# Mutating a nanobody against a Rhizoctonia solani inhibitor I9 domain-containing protein

Target sequence: MDTLPKYLVMLHDDVLKEDVDAITTGLVKAGGQITSEYSSTSNTFGALITNDYKQVLDDRSHPLGSKVMKIELDTLVRVH

Starting nanobody (numbered sequentially, like the target): QVKLQQSGGGLVQPGGSLRLSCAASESILGAESMGWYRQAPGNQRELVATITSRGRTIYADSVKGRFTISRDNAKNTVYLQMNNLEPGDTAVYYCNLLRRGESGELELYWGQGTQVTVSS

Predicted starting complex, target first:
């Protein structure tokens, strides 16, 4: 049975809407998928993230990764 | 268990249009997101378009302005309108649907694939 990791991504509270859009758009373009939309109240969104794109977001020297406070594995999604 | 039945592909000349359909066997009102991906031989499956439960759409740069994702909740169907098709759009197109199952866990379903061929 195939599964995909679902992550909860928290961004710094000073990010702009355009930063959120760039991160989520890039995530989806890399093959991921949004599982919960960004909330400005918690500064979080949920997503399926490819391993390669997660490395980009983990890299604090990358323009997008510099906006990420932390990424936590939330649960596994069952693929049918 | 959700089944996704795709239709609407085929052979078309450059500059032409096609509309792909992806009909779900259950309601799509609870879907967290639905999307279209494509895979040409020898390539990785890539994004074409996604639509979230709140209606946010995201497109690959290569199709932006030419393709439109939409959904019809009454028919439990998501569509991909493809205009001004180019040879580079040739691929097998797959739809998917992400939803919560009865146990509350997220589940991802894929359609069977639909061939689109753009050739003169």
């Amino acid at each position: 049975m195939d599964t995909l990791p679902k992550y909860l991504v928290m961004l710094h509270d000073d990010v702009l809407k355009e930063d959120v859009d760039a991160i989520t758009t890039g995530l989806v373009k890399a093959g991921g998928q949004i599982t919960s939309e960004y909330s400005s109240t918690s500064n979080t969104f949920g997503a399926l993230i490819t391993n390669d794109y997660k490395q980009v977001l983990d890299d604090r020297s990358h323009p997008l990764g510099s906006k990420v406070m932390k990424i936590e594995l939330d649960t596994l999604v069952r693929v049918h | 268990q959700v089944k996704l039945q795709q239709s609407g592909g085929g052979l078309v000349q450059p500059g032409g249009s096609l509309r792909l359909s992806c009909a779900a066997s259950e309601s799509i009102l609870g879907a967290e997101s639905m999307g279209w991906y494509r895979q040409a031989p020898g390539n990785q499956r890539e994004l074409v378009a996604t639509i979230t439960s709140r209606g946010r759409t995201i497109y690959a740069d290569s199709v932006k302005g030419r393709f439109t994702i939409s959904r019809d909740n009454a028919k439990n169907t998501v569509y991909l309108q493809m205009n001004n098709l180019e040879p580079g759009d040739t691929a097998v197109y797959y739809c998917n649907l992400l939803r919560r199952g009865e146990s509350g866990e997220l589940e991802l379903y894929w359609g069977q694939g639909t061939q689109v061929t753009v050739s003169s």

All structures and binding effects here come from computed models of the complex, with nothing measured.

## Candidate 1

T52A, R54I, R56Q and Y59R together are predicted to be very harmful. In the baseline, CDR2's Thr52 and Arg54 meet the target's Glu37, while its Arg56 forms a salt bridge with Asp21 and a hydrogen bond with Thr24. Removing polar partners for these acidic residues may be the problem, but the mutant cannot be placed reliably and no single mutation can be blamed.

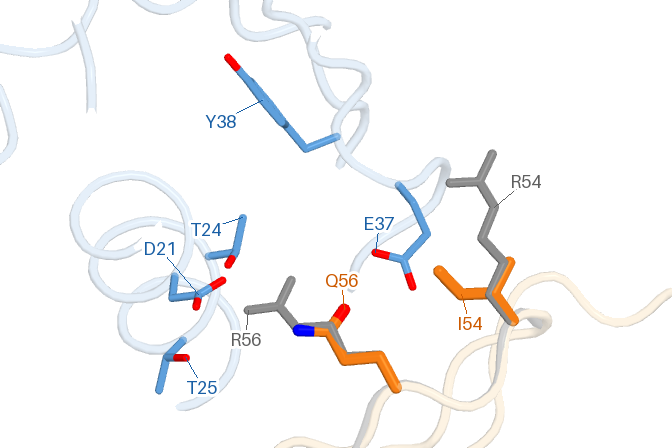
R56Q and R54I, overlaid on the baseline pose near Asp21, Thr24 and Glu37, with old side chains gray, new ones orange and target residues blue. Only one of the repeated predictions is pictured each time, with dashes for its possible hydrogen bonds; the text follows the consensus of the predictions, so the two can differ.

## Candidate 2

The set S33T, M34H, T52D and L106F is predicted to be harmless, with no real gain. The binder's Thr33 keeps a hydrogen bond to the target's Gln33, but Asp52 gives up the target's Glu37, as like charges might. Phe106 still lies against the target's Lys6 and Val77 and keeps the backbone bond to Arg78. The baseline stays.

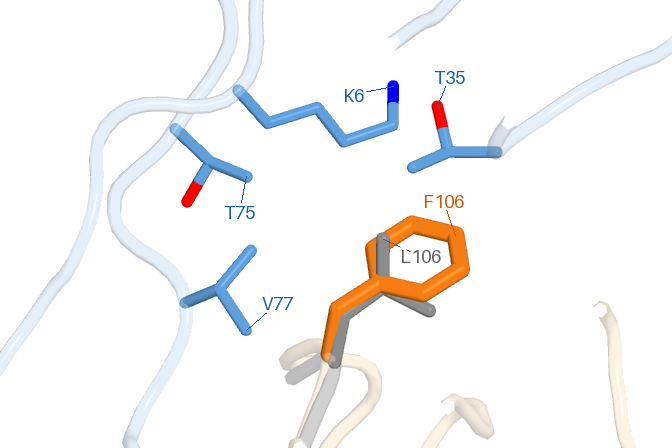
L106F beside the target's Lys6, Thr35, Thr75 and Val77.

## Candidate 3

G35Y with L98I is predicted to be helpful. Where glycine made no lasting contact, CDR1's Tyr35 rests against the target's Val28 and Gln33 and hydrogen-bonds to the backbone of Ile34. A ring tipped with a hydroxyl can both cover a strand and bond to its edge. In CDR3, Ile98 trades the target's Thr35 for Gln33 and Leu48. The pair shares the credit and enters the baseline.

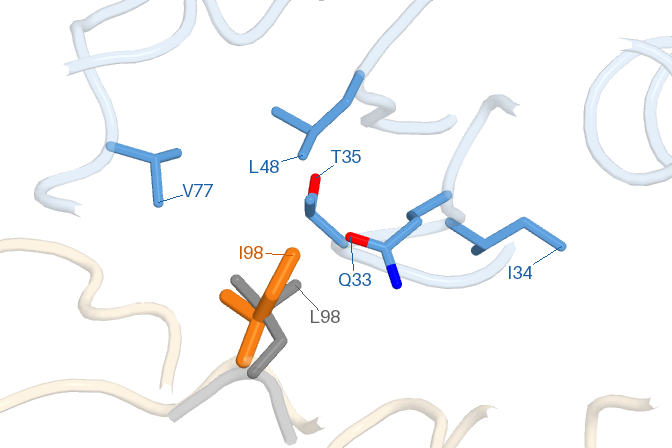
L98I among the target's Gln33, Thr35, Leu48 and Val77.

## Candidate 4

Prediction finds L29S, S33A, M34A and R56S helpful as a group. Binder positions 29 and 34 have no lasting target contact before or after, and Ala33 only grazes the surface. Ser56 abandons arginine's bonds to the target's Asp21, Thr24 and Thr25 and settles against Glu37.

The binder's Ile58 also moves from the target's Thr25 and Val28 to Ile34, and its Thr52 meets Ser36. Smaller side chains may let CDR2 sit closer to that strand. All four mutations carry forward.

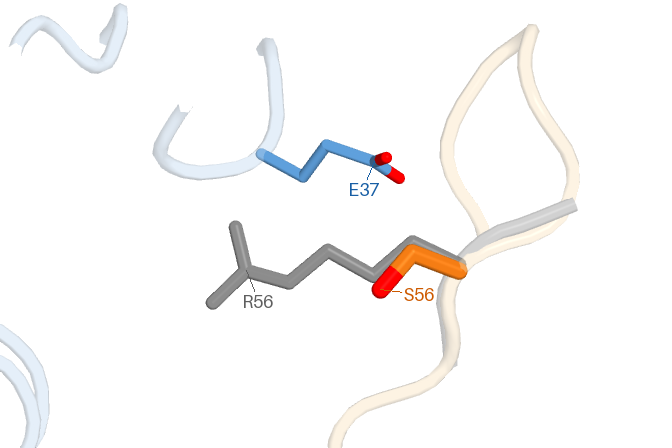
R56S near the target's Glu37, with the old binder overlaid on the new pose.

## Candidate 5

The reversion I98L is predicted to be helpful and is kept. Ile98 touched the target's Leu48, whereas Leu98 reaches Thr35 and Val77, and the binder's Leu108 gains Val77 too. Leucine branches farther from the backbone, which may fit this patch better. This suggests that Tyr35 drove the gain in candidate 3.

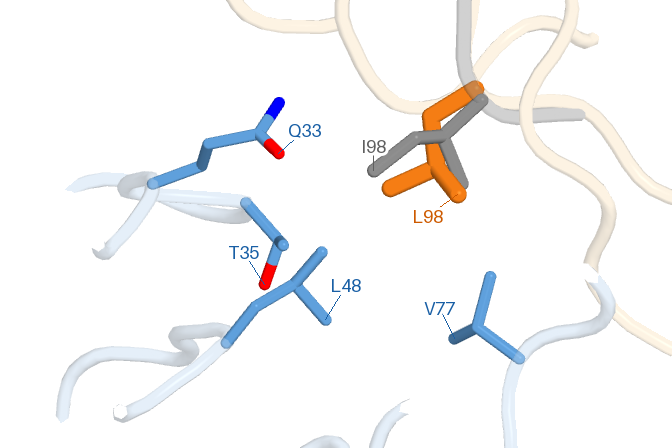
I98L with the target's Gln33, Thr35, Leu48 and Val77.

## Candidate 6

Y35G alone is predicted to be very harmful. Glycine loses the hydrogen bond to the target's Ile34 backbone and only brushes Gln33, which also slips away from the binder's Tyr37. A new bond from the binder's Thr50 to Gln33 does not compensate. This isolates Tyr35 as a major contributor, and it stays.

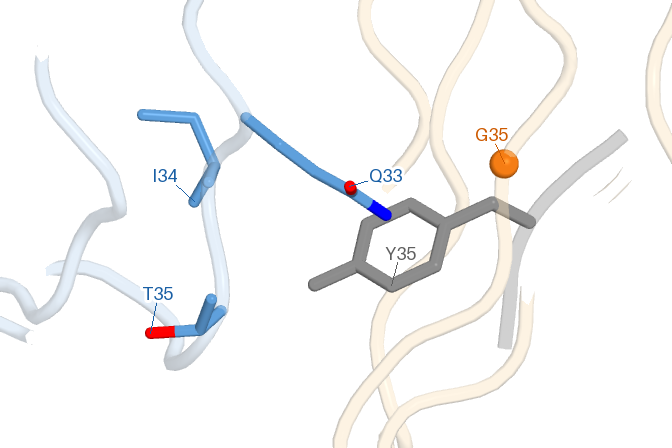
Y35G opposite the target's Gln33, Ile34 and Thr35.

## Candidate 7

Combining Y35V, T50Q, E105W and L106I is predicted to do serious harm. The model gives no dependable arrangement, so only chemistry guides the explanation. Valine cannot make tyrosine's side-chain hydrogen bond, and tryptophan cannot replace Glu105's salt bridge to the target's Arg78. Either loss could matter, as could reshaping Leu106 against the target's Lys6 and Val77.

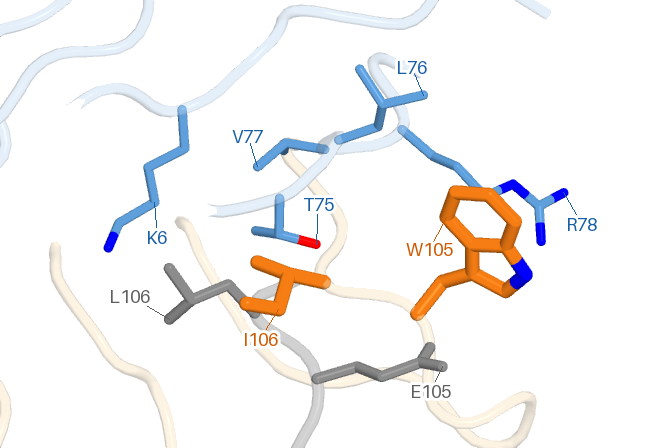
L106I and E105W near the target's Lys6, Val77 and Arg78.

## Candidate 8

A33T, A34M, Y35G and I58Q come out as strongly harmful in prediction. The docking is uncertain. Gln58 puts a polar group where the binder had a hydrophobic contact with the target's Ile34, but Y35G was already costly alone and could account for the drop.

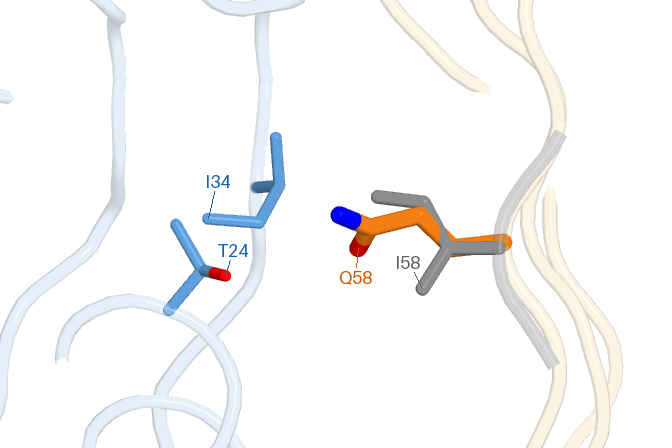
I58Q overlaid on the baseline pose, near the target's Thr24 and Ile34.

## Candidate 9

For Y35G, S56R, I58N and L106A, the predicted effect is severely harmful. Besides removing the tyrosine, this set shortens the binder side chain that covered the target's Lys6 and Val77 and makes Ile34's partner polar. With no trustworthy complex, it says little about the returning Arg56.

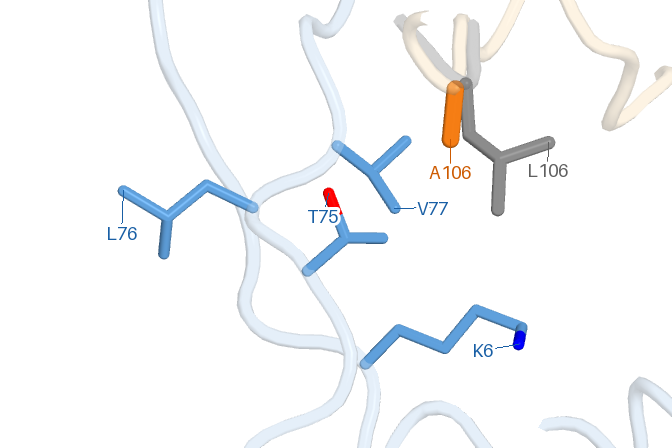
L106A beside the target's Lys6, Thr75, Leu76 and Val77.

## Candidate 10

Rewriting CDR1 with E32F, A33T, A34G and Y35G is predicted to be very harmful, leaving the binding mode unresolved. Phenylalanine cannot keep Glu32's salt bridge to the target's Lys6, and adjacent glycines may loosen the loop. The missing Tyr35 again confounds both ideas.

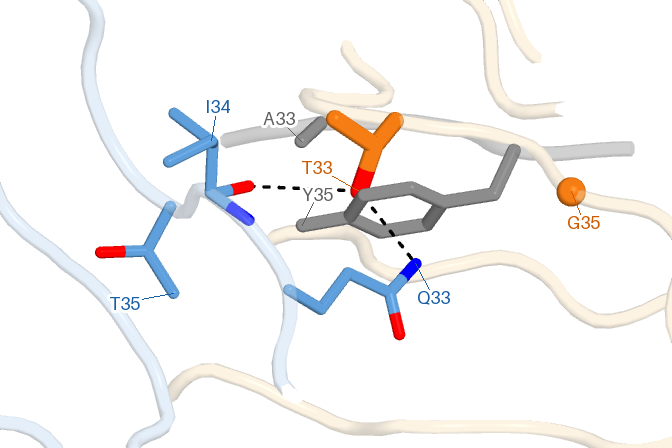
A33T and Y35G across from the target's Gln33, Ile34 and Thr35.

## Candidate 11

N96H, E105I, L106F and Y109N are jointly predicted to be highly harmful. No credible placement emerges, even with Tyr35 intact. In the baseline, the binder's Asn96 hydrogen-bonds to the target's Gln33, Glu105 pairs with Arg78, and Tyr109 leans on His80. Since Phe106 was tolerated in candidate 2, the other mutations are likelier culprits, although the background has changed.

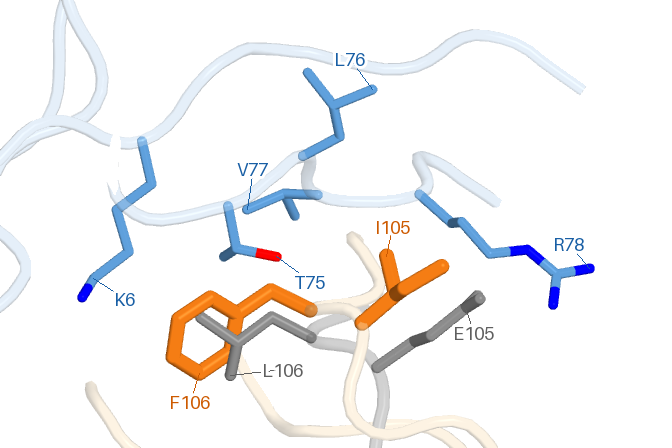
L106F and E105I overlaid on the baseline pose, near the target's Lys6, Val77 and Arg78.

## Candidate 12

Y35P plus L98S is predicted to be very harmful. The complex is poorly defined, plausibly because two useful side chains go at once. Proline cannot supply the hydrogen bond to the target's Ile34, and serine offers little nonpolar surface to its Thr35 and Val77.

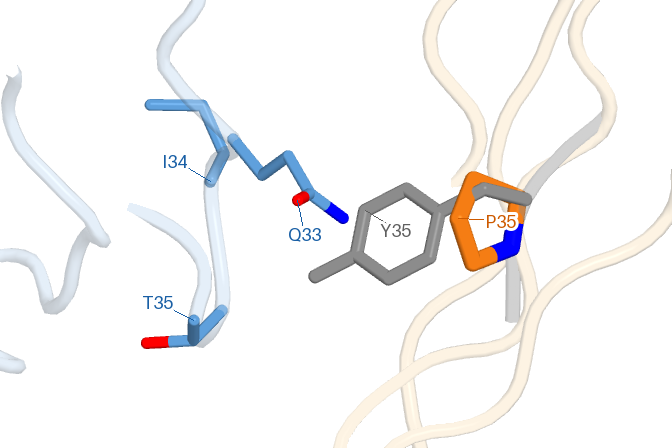
Y35P overlaid on the baseline pose by the target's Gln33, Ile34 and Thr35.

## Candidate 13

The predicted effect of R99I with E107D is helpful, and both join the baseline. The binder's Glu107 touched and hydrogen-bonded to the target's His80. Asp107 keeps that and adds a salt bridge to Arg78, so the shorter acid seems better placed to serve both. Binder position 99 has no lasting target contact either way, though an indirect contribution remains possible.

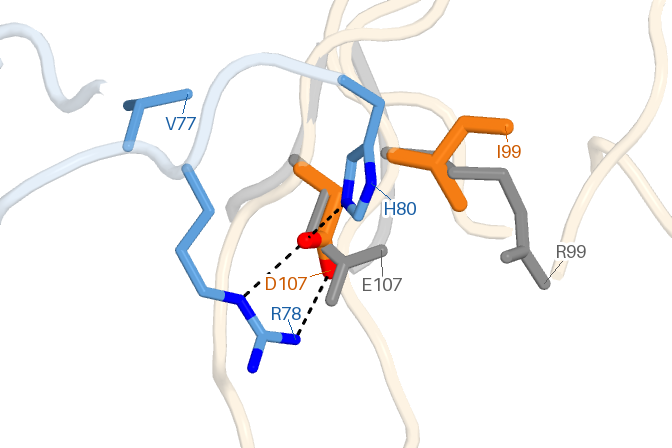
E107D and R99I, with the target's Val77, Arg78 and His80.

## Candidate 14

On its own, Y35I is predicted to be very harmful, with no reliable docking. Isoleucine is hydrophobic but lacks the ring that covered the target's Gln33 and the hydroxyl that could reach Ile34's backbone. Nonpolar bulk alone appears insufficient here.

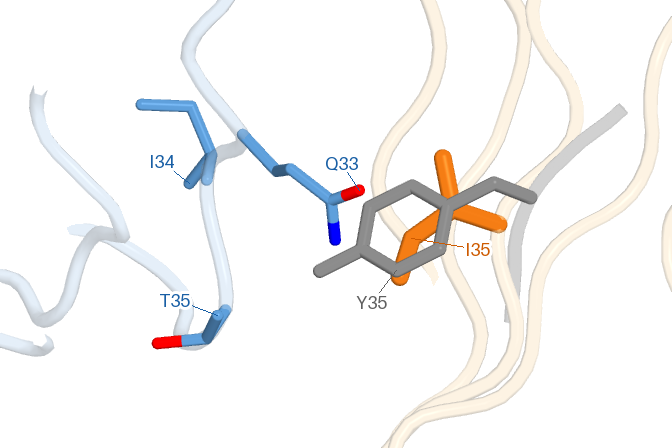
Y35I facing the target's Gln33, Ile34 and Thr35.

## Candidate 15

Y35A, T50S, D107N and L108F prove strongly harmful in the prediction. The binder's position is uncertain, and losing Tyr35 may be explanation enough. Asn107 also removes a charge facing the target's Arg78. The binder's Leu108 bonded to Arg78 and His80 through its backbone, which phenylalanine could do in principle.

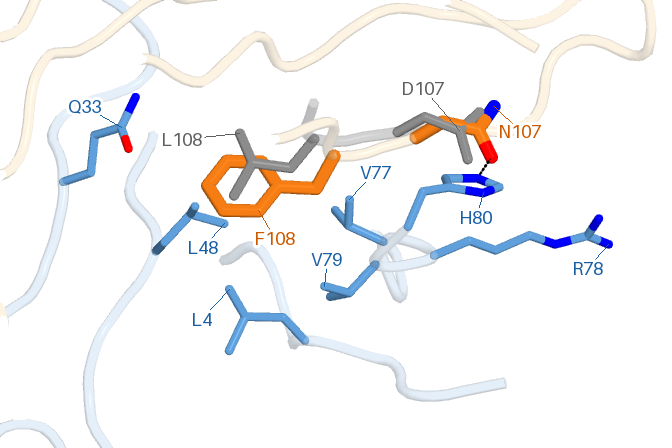
L108F and D107N near the target's Val77, Arg78, Val79 and His80.

## Candidate 16

E32S, T52V, E105R and D107F are predicted to be harmful, though less drastically. Ser32 loses the salt bridge to the target's Lys6, while Val52 adds contact with Glu37. Phe107 still lies against the target's Arg78 and His80 without the polar bonds, and Arg105 brings a positive charge next to Arg78. Lost charge pairing probably outweighs the added contact, so the baseline stays.

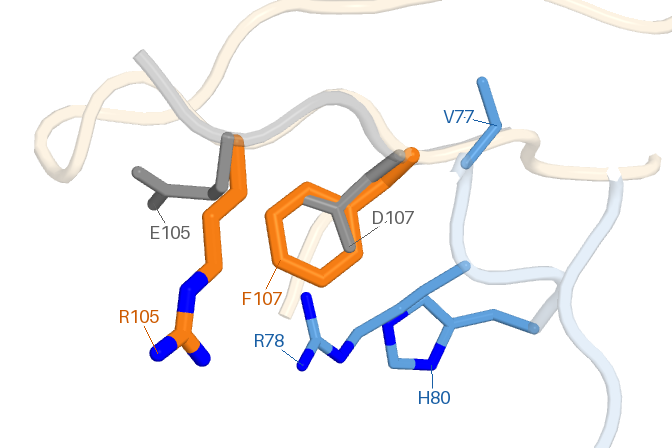
D107F and E105R beside the target's Val77, Arg78 and His80.

## The best design

Candidate 13 is the best overall, carrying L29S, S33A, M34A, G35Y, R56S, R99I and E107D. It is predicted to bind far better than the starting nanobody, and its interface is modelled with confidence.

Final sequence: QVKLQQSGGGLVQPGGSLRLSCAASESISGAEAAYWYRQAPGNQRELVATITSRGSTIYADSVKGRFTISRDNAKNTVYLQMNNLEPGDTAVYYCNLLIRGESGELDLYWGQGTQVTVSS

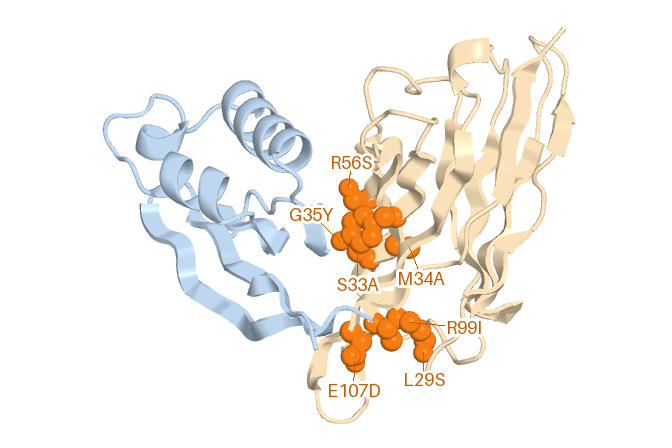
The final complex, with the target pale blue, the binder pale orange and side chains that differ from the start as orange spheres.

## What this target wants

The predictions favor a binder that grips the target's strand from Gln33 to Ser36 and its tail from Thr75 to His80. Single mutations support tyrosine at binder position 35, covering Gln33 and bonding to Ile34's backbone, and leucine over isoleucine at 98, against Thr35 and Val77.

The remaining preferences rest on grouped mutations and modelled contacts. Acids suit binder positions 105 and 107, facing the target's Arg78 and His80, and position 32, facing Lys6. Binder residues 106 and 108 pair with the target's tail through their backbones, with a sizeable hydrophobic side chain at 106. The binder's Asn96, Ile58 and Tyr109 meet Gln33, Ile34 and His80 respectively, and a small polar residue at 56 suits the spot beside Glu37.

The predictions argue against small or aliphatic replacements for the binder's Tyr35, against stripping the acids from the target's basic residues, and against placing a positive charge beside Arg78.